Changing a nanobody against a FeoA family protein

The target is a FeoA family protein from Dethiosulfovibrio.

Target sequence: MQNSRSMSICPSGTKGLVLVIDGGNCMRNRLADMGVFPGALVEVLRNEGGPVLLKVGSGRLALGRQMAERIMIA

Starting nanobody, numbered sequentially along the chain: QVQLVESGGGLVQAGGSLKVSCAASGRTVSSFTMAWFRQAPGKEREFVSGINRDGSTFYADSVKGRFTISRDNTKNTVSLQMDSLKPEDTAVYYCAATTIRYLGPFPERDFDYWGQGTQVTVSS

Co-folded model of the target and the binder:
């Protein structure tokens, strides 16, 4: 069993690969346009109850909690 | 160094329209997520509308269908067209910028650059 978990519970400093996005094609396409897709490396910069702040490539992306809940990280 | 200067505020009657603009200097507006926040007397500052670097737009529920955010890269401005104005829209409107992109809420703590604000007053 891989140590996977929802992005919404990953603390600041978590670095991991996106494993799966549990959402429809529209949600997955929007996330992919922002660099979040299976196999992408992300770093959680802030997760304090509000939006989750990520480092994705050279940029930063903030996600609402409902969207973050649907993203599994290894 | 980025400076943001709002303009276009004023007094308008309920049901009227007003356009506020934010001129940026130092760097292009297209390199930022730009947002409008507002603060009414005695209330916390709240998000109104935002436009990500890719041009995607977001609106607070209270202004959806009435307000339109737009960006003009040639003039290096971001504007907020406000239609069907109500007395509860009365506030100081602030332009703000960040390099973060958003899918979801735009918390003000993430915005690094702020203008001084422009007053919008809607009379009944």

All structures and outcomes here were computed, and none was measured in an assay.

The first variant changed the binder's Asp112 to Tyr in CDR3, where the aspartate only grazed the target's Arg60. Predicted affinity fell. Tyrosine made no closer contact, and the binder's Thr99 lost its hydrogen bond to Arg60. The acid may have helped position that arginine.

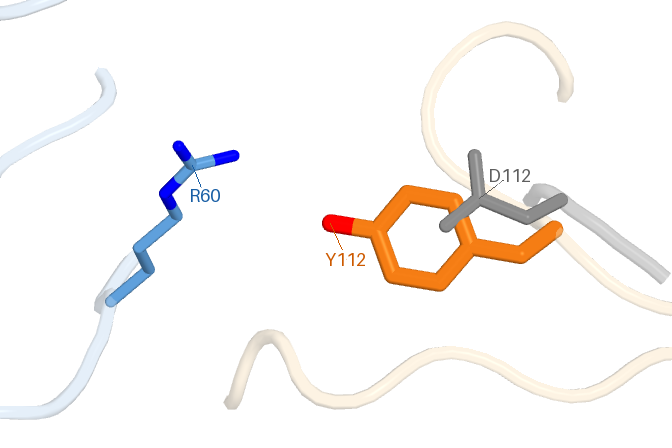
Asp112 to Tyr beside Arg60, with the old side chain gray, the new one orange and target residues blue. Each close-up shows one of several predicted models, with close polar atoms joined by dashes; the discussion ignores those that don't recur across predictions.

Next came Phe58 to Ala, at a CDR2 position that had no lasting contact with the target. The predicted effect was positive, and this variant became the working design. Alanine made no lasting contact either, so the contacts did not explain the gain.

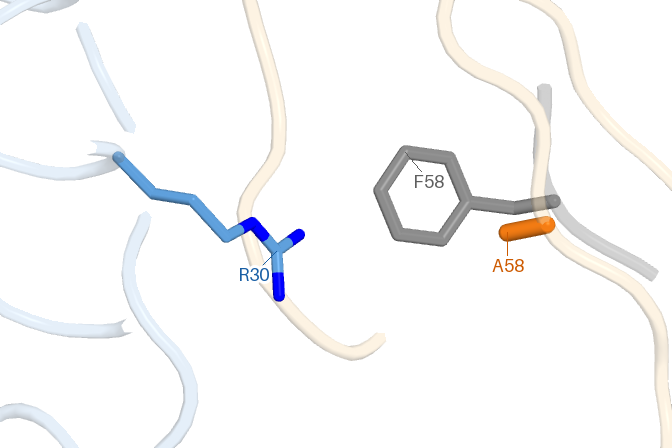
Phe58 to Ala, shown with the target's Arg30.

Two CDR3 changes followed together, Tyr102 to Pro and Gly104 to Arg. The tyrosine had rested against the target's Ala62, while the glycine skimmed its Gly64. Predicted affinity was far lower, and no reliable binding arrangement emerged. Proline restricts the backbone and arginine needs room, so either could have disrupted the loop.

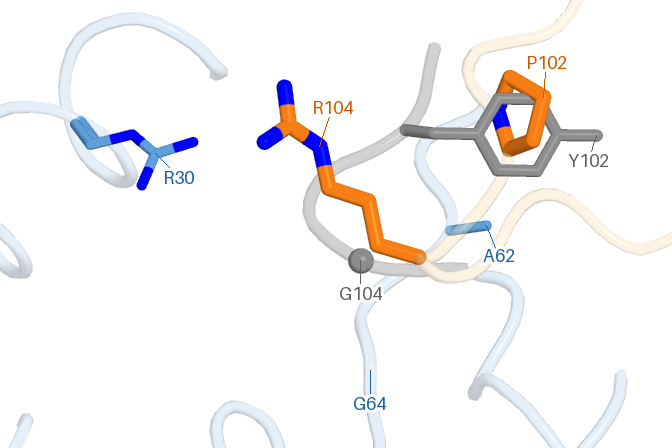
Tyr102 to Pro and Gly104 to Arg, laid onto the earlier design's pose, with the target's Arg30, Ala62 and Gly64.

Asp110 to Gly altered a CDR3 residue that formed a salt bridge with the target's Arg46. Predicted affinity fell sharply. Glycine kept no stable contact, and the neighboring binder residue Arg109 lost both its packing against Arg46 and its salt bridge to the target's Glu48. The aspartate probably held this charged cluster together.

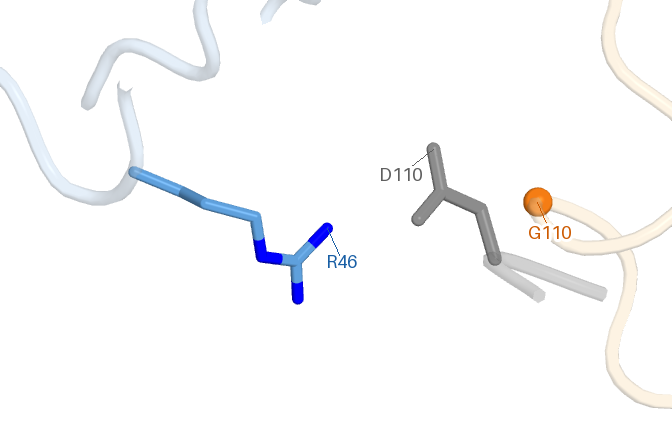
Asp110 to Gly, shown with the target's Arg46.

Another variant changed Arg101 to Ser in CDR3. The arginine had lain against the target's helical Met34 and hydrogen-bonded to its backbone, while its own backbone paired with the target strand at Arg60 and Ala62. Predicted affinity rose, and the serine was carried forward. It kept the Met34 packing and strand pairing but lacked the hydrogen bond to Met34. Perhaps burying a long, charged side chain had cost more than that bond returned.

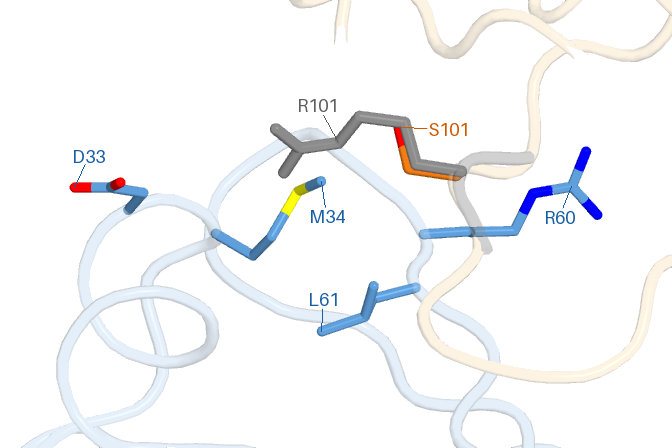
Arg101 to Ser among the target's Asp33, Met34, Arg60 and Leu61.

Ile100 to Val was then combined with Ser101 to Arg. The isoleucine had contacted the target's Leu53 and Arg60, and the serine had touched Met34 and paired with the strand. The predicted effect was negative. Valine kept the isoleucine's partners and added the target's Leu61, and arginine restored the bond to Met34, but the binder's Leu103 lost touch with Leu61. Since arginine had already fared worse than serine, valine could not be assigned the loss.

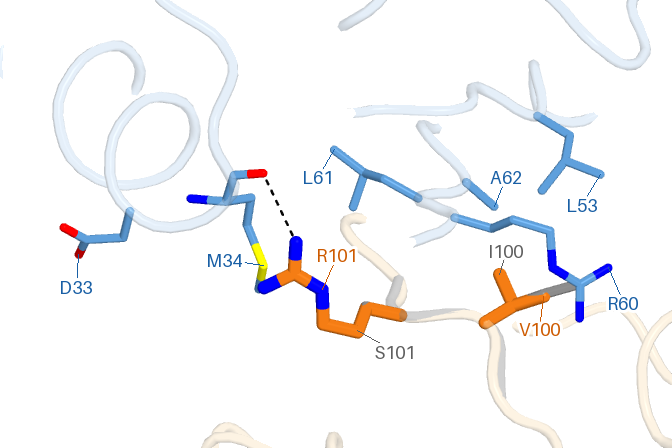
Ile100 to Val and Ser101 to Arg, with the target's Met34, Leu53, Arg60, Leu61 and Ala62.

Ile100 to Phe replaced the same isoleucine, which sat against the target's Leu53 and Arg60. Predicted affinity dropped steeply, with no dependable model of the complex. The rigid ring was probably too bulky for this site.

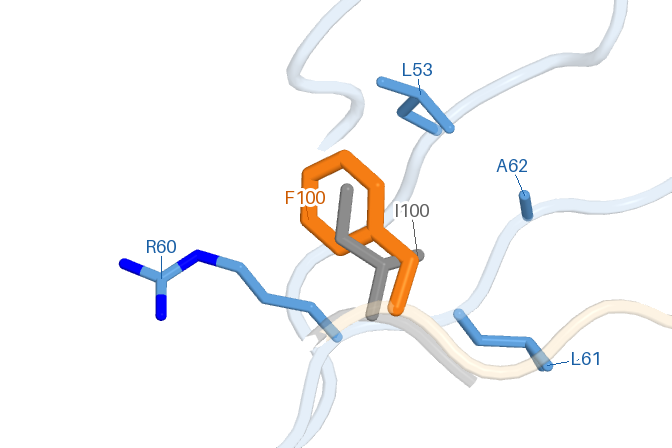
Ile100 to Phe near the target's Leu53, Arg60, Leu61 and Ala62.

The next variant paired Gly104 to Val with Asp110 to Glu. The glycine had brushed the target's Gly64, and the aspartate had bridged to its Arg46. The predicted effect was strongly negative, and the binder could not be placed with confidence. Valine might have crowded the loop, or the longer glutamate might have misplaced the charge.

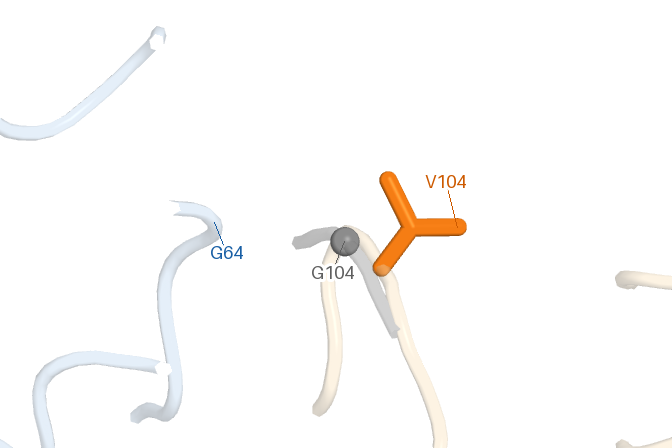
Gly104 to Val beside the target's Gly64.

Gly104 to Phe was tested alone, again at the residue just touching the target's Gly64. Predicted affinity was much lower, and the complex was again uncertain. This isolated position 104, suggesting that glycine mattered for its small size or for backbone angles that other residues adopt poorly.

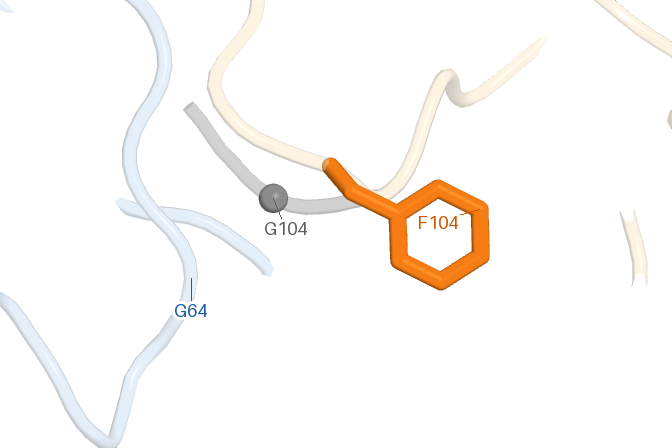
Gly104 to Phe beside the target's Gly64.

Ile100 to Ala shortened the side chain lying against the target's Leu53 and Arg60. Predicted affinity fell a long way. Alanine still reached Arg60 but not Leu53, probably leaving a hydrophobic space underfilled.

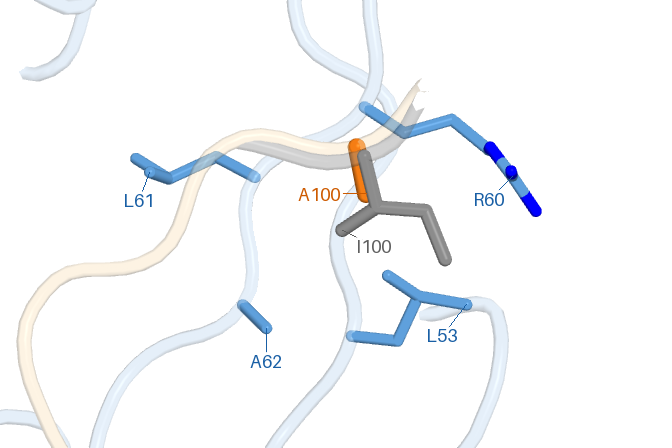
Ile100 to Ala near the target's Leu53, Arg60, Leu61 and Ala62.

Tyr102 to Gly removed the ring that covered the target's Ala62. The predicted effect was strongly negative, and no trustworthy placement was found. Losing the ring's packing and loosening the backbone between strand-pairing residues could both have contributed.

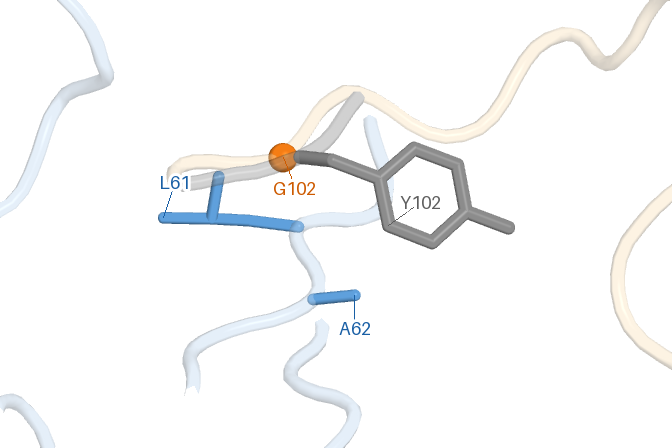
Tyr102 to Gly, shown with the target's Leu61 and Ala62.

Ser56 to Leu in CDR2 came together with Ser101 to Asn. Ser56 had lightly touched the target's Met34, while Ser101 had packed against it and paired with the strand. Predicted affinity was far lower. Leucine found no stable partner, asparagine kept the pairing but left Met34, and the binder's Leu103 lost the target's Leu61. Poorer hydrophobic packing was a plausible cause, though the changes could not be separated.

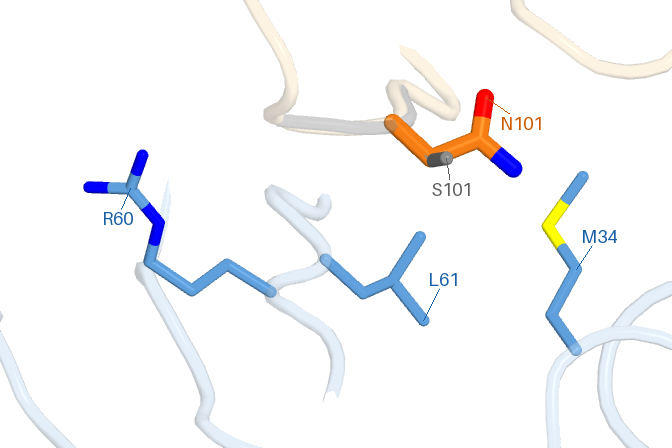
Ser101 to Asn among the target's Met34, Arg60 and Leu61.

Ser101 to Ile was tried with Tyr102 to Phe. The serine had contacted the target's Met34 and paired with its strand, and the tyrosine had covered its Ala62. Predicted affinity was higher, and both changes joined the working design. Isoleucine kept the serine's contacts and added Leu61, while phenylalanine stayed on Ala62. Elsewhere in the binder, Asp54 gained a salt bridge and Ser56 a hydrogen bond to the target's Arg30, Ile100 reached Ala62, and Leu103 left Leu31 and Met34. A branched hydrophobic residue plausibly suited the space between helix and strand, but neither change was tested alone.

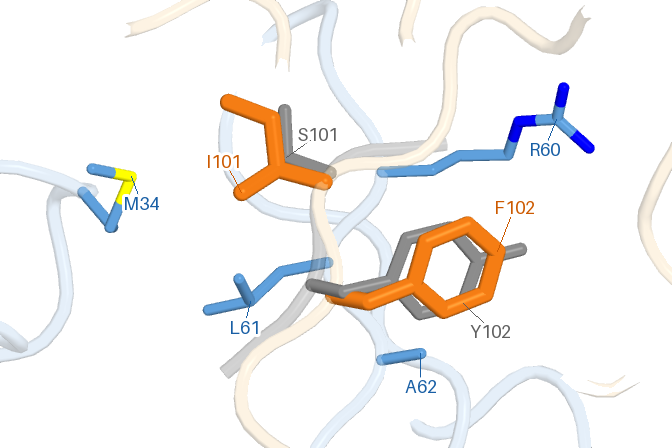
Ser101 to Ile and Tyr102 to Phe, with the target's Met34, Arg60, Leu61 and Ala62.

Gly104 to Arg was next combined with Arg109 to Tyr. The glycine had skimmed the target's Gly64, and Arg109 had bridged to its Glu48 while lying against the like-charged Arg46. Predicted affinity fell steeply, leaving no convincing bound arrangement. Tyrosine could not form that salt bridge, but replacing the glycine might have sufficed to cause the loss.

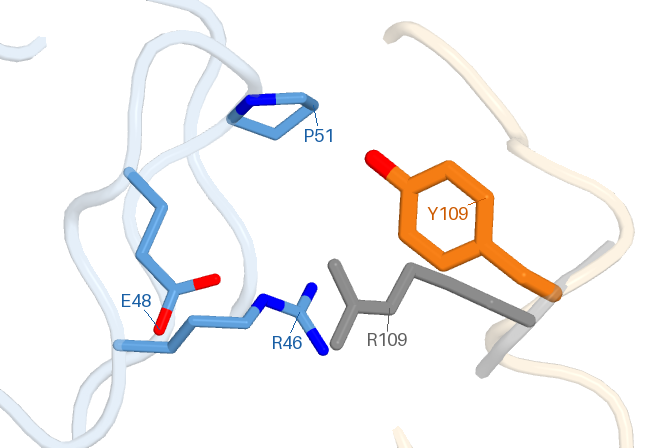
Arg109 to Tyr near the target's Arg46, Glu48 and Pro51.

Asn52 to Asp placed an acid at a CDR2 position that had only brushed the target's Arg30. The predicted effect was strongly negative. The aspartate made no lasting contact, the binder's Asp54 and Ser56 lost their bonds to Arg30, and its Ile100 left Ala62. An extra negative charge near Asp54 may have unsettled the loop.

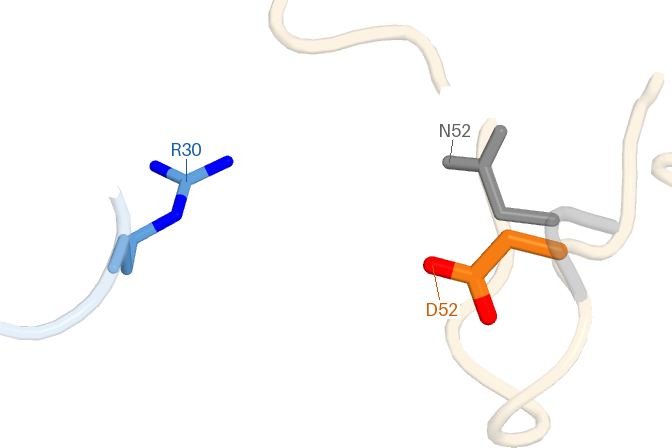
Asn52 to Asp, shown with the target's Arg30.

Ile100 to Thr changed a residue that now contacted the target's Leu53, Arg60, Leu61 and Ala62. Predicted affinity was lower. Threonine kept all but Leu53, and the binder's Thr99 lost its hydrogen bond to Arg60. Though branched like isoleucine, it was probably too short and polar to fill the site as well.

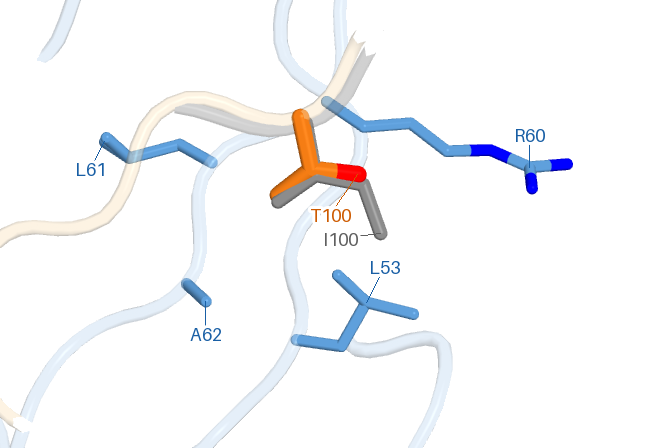
Ile100 to Thr near the target's Leu53, Arg60, Leu61 and Ala62.

The best design overall carried Phe58 to Ala, Arg101 to Ile (by way of serine) and Tyr102 to Phe. Its predicted affinity was far higher than that of the starting nanobody, and its interface was modelled with confidence.

Final sequence: QVQLVESGGGLVQAGGSLKVSCAASGRTVSSFTMAWFRQAPGKEREFVSGINRDGSTAYADSVKGRFTISRDNTKNTVSLQMDSLKPEDTAVYYCAATTIIFLGPFPERDFDYWGQGTQVTVSS

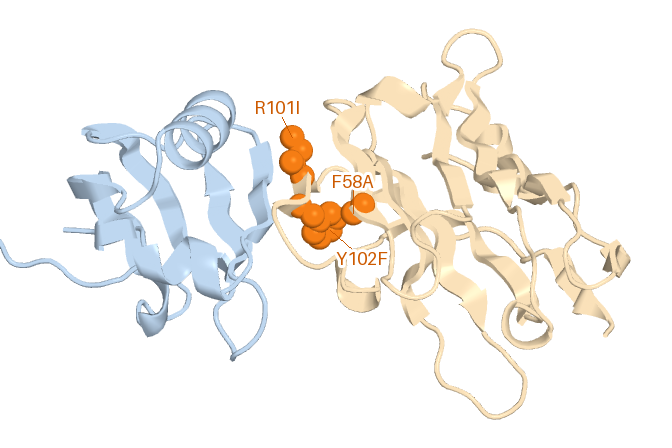
The whole final complex, with the target pale blue, the binder pale orange and side chains that differ from the start as orange spheres.

Against this target, the predictions favored a CDR3 whose backbone at 101 and 103 paired with the target's Arg60, Ala62 and Gly64, surrounded by well-fitted hydrophobic side chains. They favored isoleucine at 100 to reach the target's Leu53, an aromatic ring at 102 over its Ala62, and glycine at 104. At 101, serine did better than arginine, and isoleucine did best when accompanied by Phe102. The binder's Leu103, against the target's Leu61, Leu63 and Met67, and its Pro105 and Pro107, against Pro51, added packing but were never varied.

Around this core, the predictions favored keeping the binder's polar partners for the target's charges: Asp110 for Arg46, Arg109 for Glu48, Thr99 with nearby Asp112 for Arg60, and Asp54 and Ser56 for Arg30. They also preferred alanine to phenylalanine at 58. They argued against a bulky, tiny or polar residue at 100, glycine at 102 or 110, a side chain at 104, and an acid at 52, even with a target arginine close by.